A binder for this site on the YbaB/EbfC family nucleoid-associated protein from Glycomyces faces a mixed surface. One helix displays tryptophan, leucine and methionine among arginines and a lysine, so a partner has to cover greasy side chains while accommodating the positive charges beside them.

The target sequence is MKEVEPMDAARQRLDEWKARMESHAADLAAANEELASVKATYQDPNGVVTITVDSSGNLTDLVLSTRVQRQAPEETARQIKDALAAAKRQAAQLTSEVAARRFGADSPTTKALTDYARSGLDPEES

The starting design, a 63-residue helical minibinder, is SDEIDEFLEELSEEELEQLDREGDEFFDRLEKVASGEMSKEELEEFLAKNFPLFKKVIDIENQ

Folding the sequences together gives this model.
Amino acid sequence: MKEVEPMDAARQRLDEWKARMESHAADLAAANEELASVKATYQDPNGVVTITVDSSGNLTDLVLSTRVQRQAPEETARQIKDALAAAKRQAAQLTSEVAARRFGADSPTTKALTDYARSGLDPEES
Amino acid sequence: SDEIDEFLEELSEEELEQLDREGDEFFDRLEKVASGEMSKEELEEFLAKNFPLFKKVIDIENQ
Repeated sequence: MKEVEPMDAARQRLDEWKARMESHAADLAAANEELASVKATYQDPNGVVTITVDSSGNLTDLVLSTRVQRQAPEETARQIKDALAAAKRQAAQLTSEVAARRFGADSPTTKALTDYARSGLDPEES
Repeated sequence: SDEIDEFLEELSEEELEQLDREGDEFFDRLEKVASGEMSKEELEEFLAKNFPLFKKVIDIENQ
């Protein structure tokens, strides 16, 4: 077995640690980008309303079918509210799934992201 | 860099083994920061107190 000089072994370890730090930083950046890219689109069972929300719970798209012309405005309003709530729940579920994959299903980070998403994507409405 | 090489050359065999353990323990704790088991601030304070050789390496690399 060929002996490695202590200096060469130490230098190799430093290179390995630098690579691990770079890989760790890249993994965190990719995780944060994936979390920020969460979007959910929900369409009601009758196809009247389609809503898209982003990772912050913002409504980014709303599509109404021509069927809204044949129903009371109050029914359309109810369908929009229900679809928005459903889209927000789907976005929170996707966030939870991303967090579990990136940080582990049982980690405190996944729990914190899941809890935040459920409160933040379905905020208190006044 | 030449400064890192100079630092390593001055270390005893025991200190090189200590540096190796400090580096491995740092990365174990870094993973805990990502998982949320430890805060970033806690890791930085722990590094300064308990990983003197690895801290020195980090300081040299960040110059």

Every structure here, and every gain or loss, is a computational estimate rather than a measurement. Each mutant carries two swaps and is compared with the working design, the best one so far.

## L8Y and A34R

Is complex formation predicted to be favored or disfavored by L8Y with A34R? Favored. In the binder's first helix, L8 lies against target M7, A10 and L14; tyrosine keeps these and also reaches R11. In the second helix, A34 offers only a backbone hydrogen bond to target T109. Arginine retains it, packs against target F103 and hydrogen-bonds to the backbone of R102.

Elsewhere, binder E61 replaces V57 against target L14 and forms a salt bridge with K18. Both larger side chains plausibly help by extending the interface, though their shares can't be separated. This mutant becomes the working design.

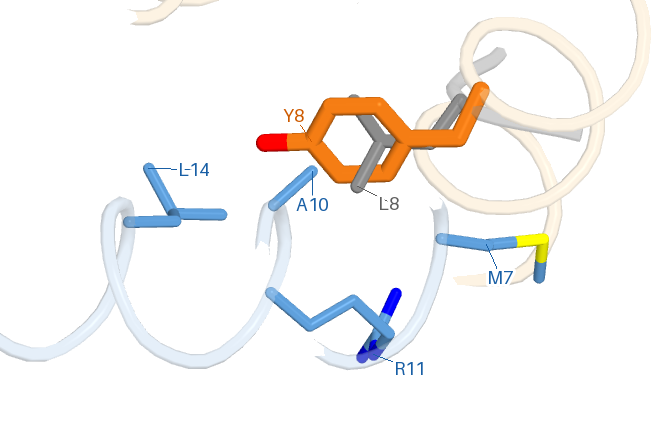
L8Y beside target M7, A10, R11 and L14, with the old side chain gray, the new one orange and target residues blue. These views use one predicted model apiece and draw its polar contacts as dashes; the text follows the consensus of the predictions, so the two can differ.

## E9L and E13K

What do E9L and E13K do to predicted affinity? They lower it sharply, leaving no reliable placement for the binder. Binder E9 rests against target M7, while binder E13 has no stable contact. Losing two acids and adding a lysine may be unwelcome near an arginine-rich helix. The working design stays.

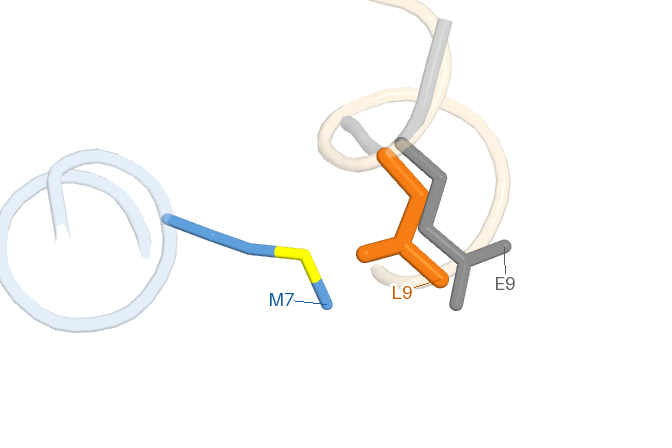
E9L near target M7, with the mutant laid onto the earlier design's pose.

## Y8L and F54M

Is Y8L with F54M deleterious to modelled binding? Yes, severely, and both swaps are dropped. Leucine at binder position 8 still meets target M7 and L14 but loses A10 and R11. In the fourth helix, methionine keeps the contact that F54 makes with target W17. Binder V57 also takes target L14 back from E61. Trading two rings for smaller side chains may leave a looser fit.

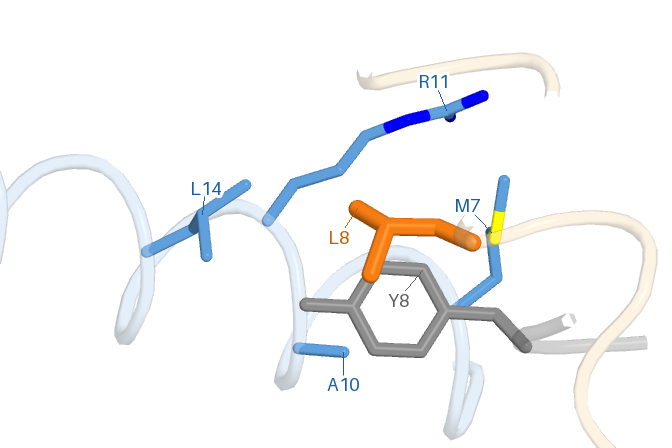
Y8L with target M7, A10, R11 and L14.

## L19H and F27D

In predicted binding, is the L19H, F27D mutant an improvement or a regression? A large regression, with no dependable complex. Both positions lie in the binder's second helix, where L19 touches target W17 and F27 lies across W17, R20 and M21. Aspartate could in principle pair with that arginine, but making both residues polar probably strips the tryptophan of its nonpolar cover. Neither swap is kept.

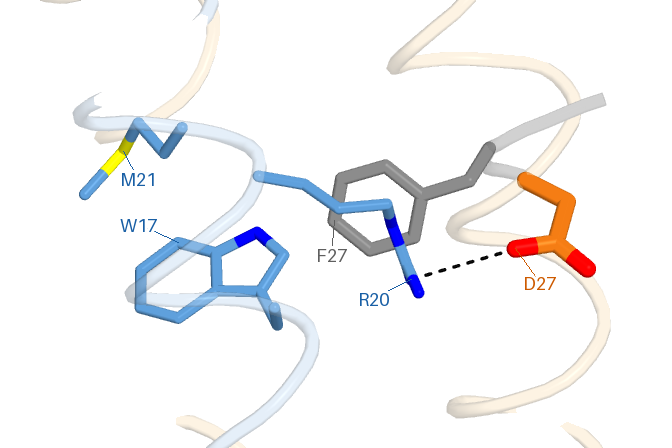
F27D among target W17, R20 and M21, with the mutant laid onto the earlier design's pose.

## F54E and E61Y

Is predicted binding gained or reduced with F54E and E61Y? Gained. Glutamate at binder position 54 still packs against target W17, so that contact doesn't require a ring. Position 61 gives up target L14 and the K18 salt bridge, and its tyrosine settles against M21 and A25.

The pose shifts as well. Binder Y8 leaves target M7 and A10 for W17 and K18, binder L16 picks up A10, and binder D5 loses a salt bridge to target R11. The new packing around the tryptophan and methionine seems to outweigh the lost charge pairs. This mutant is now the working design.

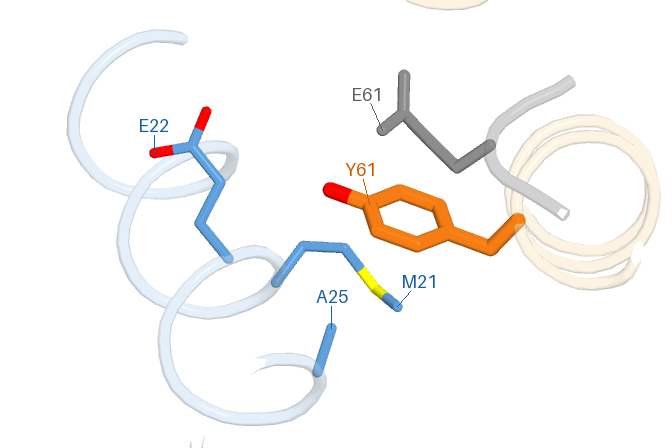
E61Y with target M21, E22 and A25, the old binder laid onto the new pose.

## F27Y and G36V

How do F27Y and G36V alter modelled recognition of the target? It worsens greatly, and the binder finds no convincing position. Tyrosine adds a hydroxyl to the ring that sits against target W17, R20 and M21. Binder G36 hydrogen-bonds through its backbone to target T109, from a loop whose shape valine may not tolerate. Either could be responsible, and both are discarded.

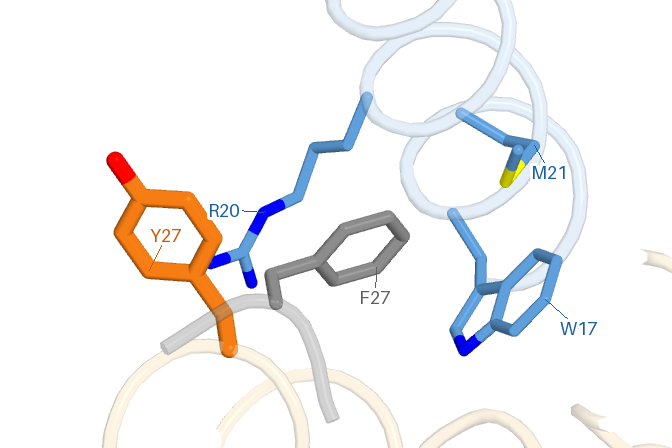
F27Y near target W17, R20 and M21, with the mutant laid onto the earlier design's pose.

## Y8F and F27L

Do Y8F and F27L favor or disfavor the computed complex? They strongly disfavor it, and no trustworthy arrangement emerges. Binder Y8 now packs against target L14, W17 and K18, with a backbone hydrogen bond to R11. Phenylalanine removes only its hydroxyl, whereas leucine at binder position 27 removes a flat ring from W17, R20 and M21. That looks like the bigger disturbance, but it isn't tested alone. The working design is unchanged.

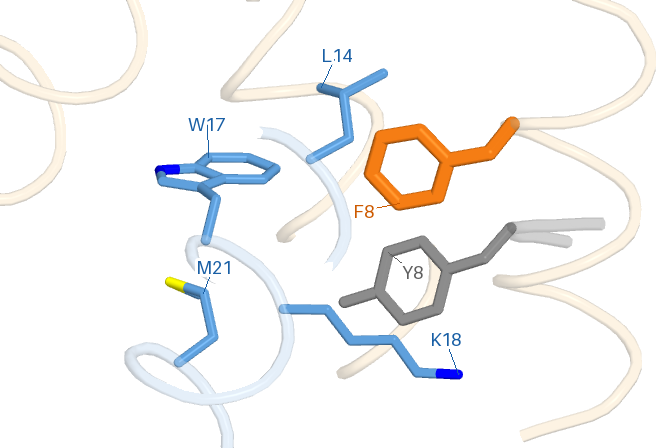
Y8F with target L14, W17, K18 and M21.

## D24E and F27H

What happens to expected affinity with D24E and F27H? It falls steeply, with no well-defined complex, so neither swap stays. Binder D24 forms a salt bridge with target R20, and glutamate keeps the charge but lengthens its reach. Histidine keeps a ring at binder position 27, though a smaller, more polar one that may suit target W17 and M21 poorly.

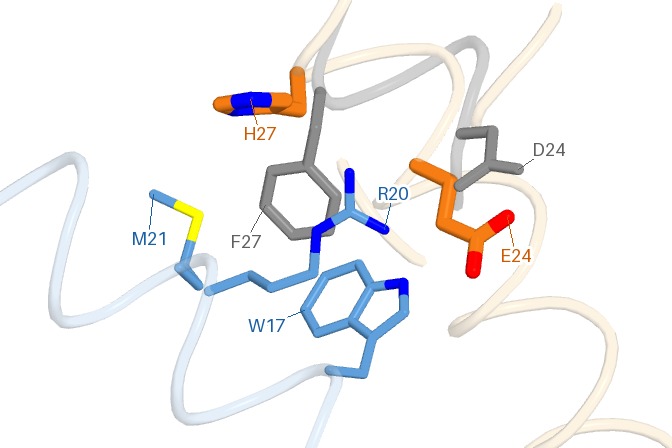
F27H and D24E near target W17, R20 and M21, with the mutant laid onto the earlier design's pose.

## L30M and E37G

Are L30M and E37G deleterious to predicted binding? Yes, heavily: the binder can't be placed with any certainty. Binder L30 packs against target M21 and H24, while E37, in the binder's loop, only grazes target P108. Methionine and glycine both add flexibility, but the contacts don't explain so large a loss. The working design stands.

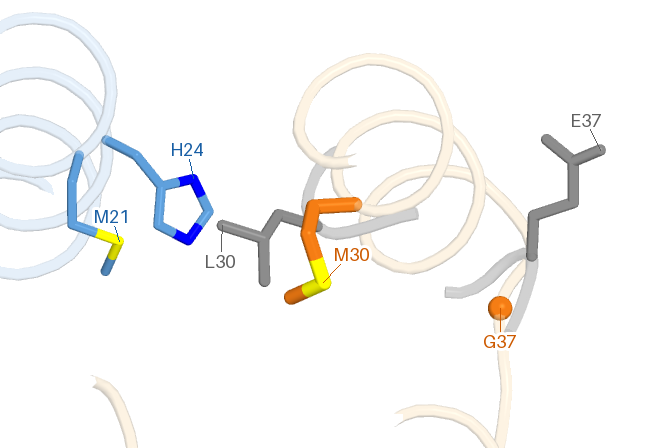
L30M and E37G with target M21 and H24, the mutant laid onto the earlier design's pose.

## R34P and E37D

Does the R34P, E37D mutant improve on the working design in modelled binding, or regress? It regresses a long way, without a credible pose, and is set aside. Proline removes the side chain that reaches target R102 and F103, and may distort the helix end that bonds to T109. Aspartate shortens a binder loop residue that scarcely meets target P108, presumably the milder change.

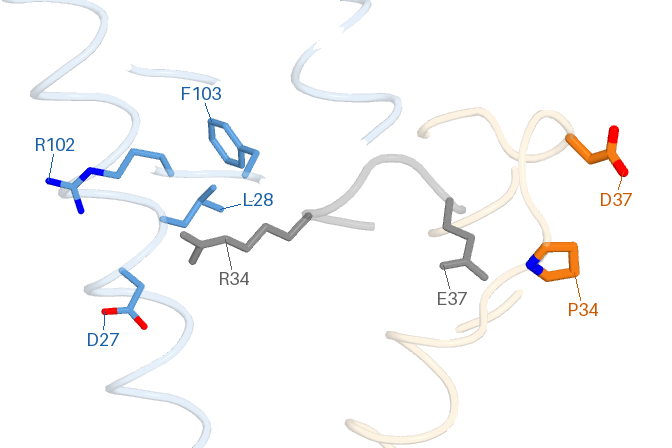
R34P and E37D with target D27, L28, R102 and F103, the mutant laid onto the earlier design's pose.

## F26Y and Y61F

Is computed binding gained or reduced with F26Y and Y61F? Reduced. Binder F26 packs against target W17 and M21, but tyrosine there only brushes M21. Without its hydroxyl, binder residue 61 moves from target M21 and A25 to W17 and K18. Binder Y8 leaves those same residues for target A10 and R13. Thinner coverage of the methionine may explain the loss, and the swaps aren't carried forward.

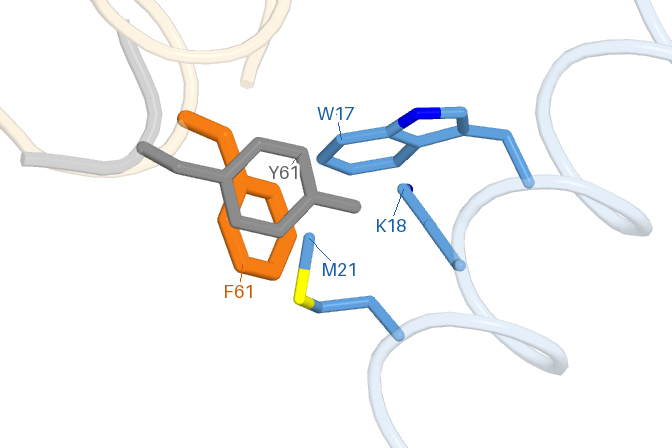
Y61F with target W17, K18 and M21, the old binder laid onto the new pose.

## Y8L and F27M

How does predicted recognition change with Y8L and F27M? It deteriorates badly, leaving no settled binding mode. Binder Y8 and F27 both lay rings against target W17. Their replacements are hydrophobic but not flat, suggesting that greasiness alone isn't enough here. The working design keeps both rings.

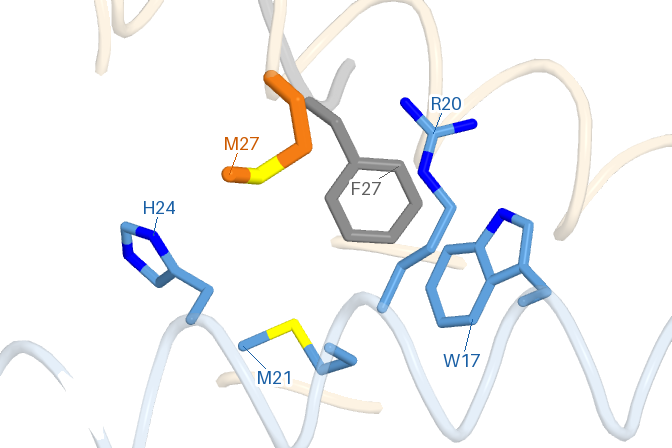
F27M near target W17, R20, M21 and H24, with the mutant laid onto the earlier design's pose.

## F26W and F27Y

Is modelled complex formation favored or disfavored by F26W with F27Y? Strongly disfavored, with no reliable docking, so both are dropped. The binder's neighboring phenylalanines share target W17 and M21. The new residues are still aromatic, but each adds bulk and a polar group, which a close-fitting patch may be unable to accept.

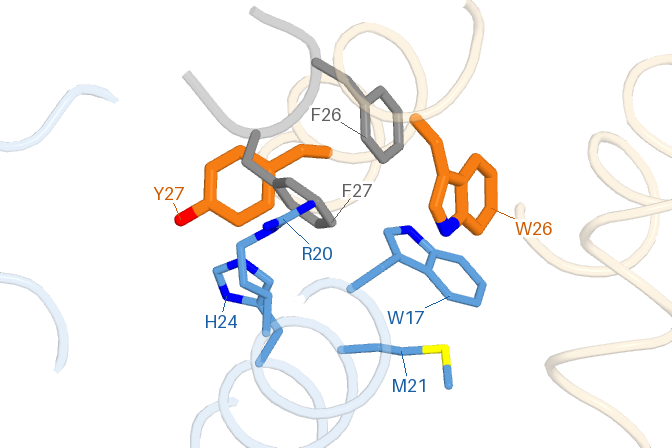
F27Y and F26W with target W17, R20, M21 and H24.

## L19A and D20Y

What do L19A and D20Y do to computed affinity? They cut it drastically, and the pose becomes uncertain. Binder L19 meets target W17 through both packing and a backbone hydrogen bond, and binder D20 forms a salt bridge with target R13. Alanine removes most of the packing surface and tyrosine removes the charge, so the pair likely weakens two adjacent holds. Neither is retained.

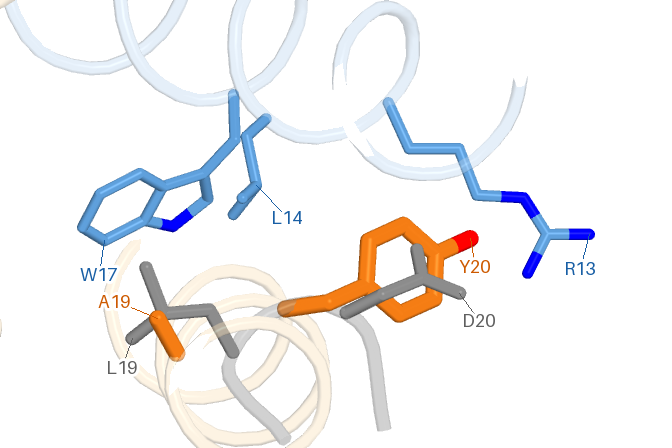
D20Y and L19A with target R13, L14 and W17.

## E9L and R34E

Is E9L with R34E deleterious to expected binding? Yes, very, and the working design stays. Binder E9 has a backbone hydrogen bond to target R11, whereas leucine makes no lasting contact. Glutamate at binder position 34 loses target R102, F103 and T109, and lies against H24 in a shifted pose. The binder appears to have lost its grip at both ends of the site.

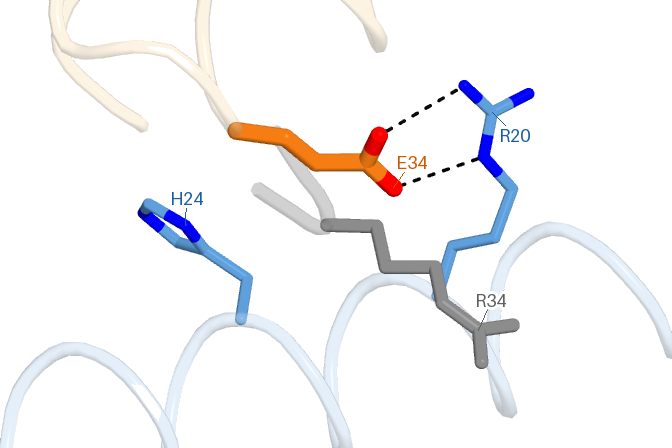
R34E with target R20 and H24, the old binder laid onto the new pose.

## G23E and F27L

For predicted binding, is the G23E, F27L mutant a step forward or back? A long step back, with no believable complex, and it is discarded. Binder G23 lightly touches target W17 and R20. Glutamate might pair with the arginine, but could also crowd the tryptophan just as leucine takes the neighboring F27 ring away.

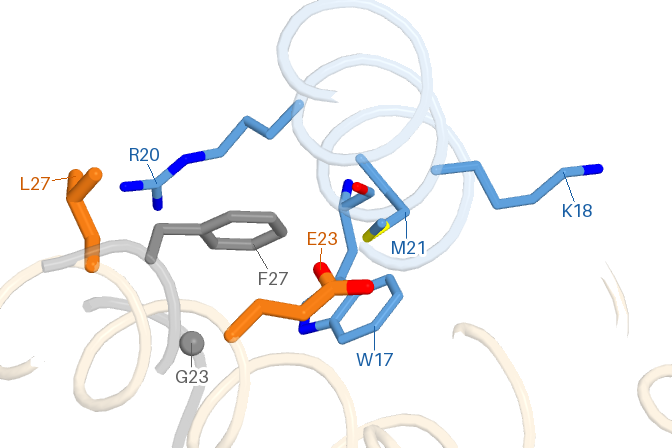
F27L and G23E near target W17, K18, R20 and M21, with the mutant laid onto the earlier design's pose.

## What this target wants

The best design carries L8Y, A34R, F54E and E61Y. Its modelled interface is confident, and it is predicted to bind far better than the starting design.

Its sequence is SDEIDEFYEELSEEELEQLDREGDEFFDRLEKVRSGEMSKEELEEFLAKNFPLEKKVIDIYNQ

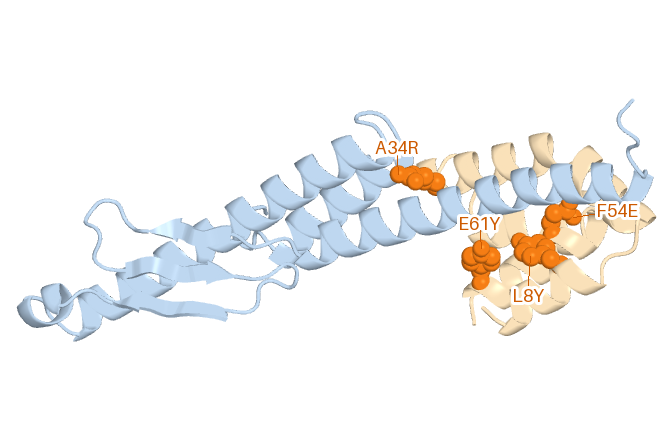
The whole final complex, with the target pale blue, the binder pale orange and side chains that differ from the start as orange spheres.

The predictions favor close, largely aromatic packing around target W17 and M21. On the binder, that means tyrosine at 8 and 61 and phenylalanine at 26 and 27, supported by L19, L30 and V57, while position 54 can be glutamate. Every mutant that replaces F27 fares far worse, although each also carries a second swap.

Around this core, the models favor aspartates at binder positions 20 and 24 facing target R13 and R20. They also favor arginine at 34 reaching target R102 and F103, with the binder's backbone at 34 to 36 bonded to T109. They argue against shrinking the core side chains, adding polar groups at 26 or 27, putting leucine in place of E9, or disturbing R34 and the loop that follows it.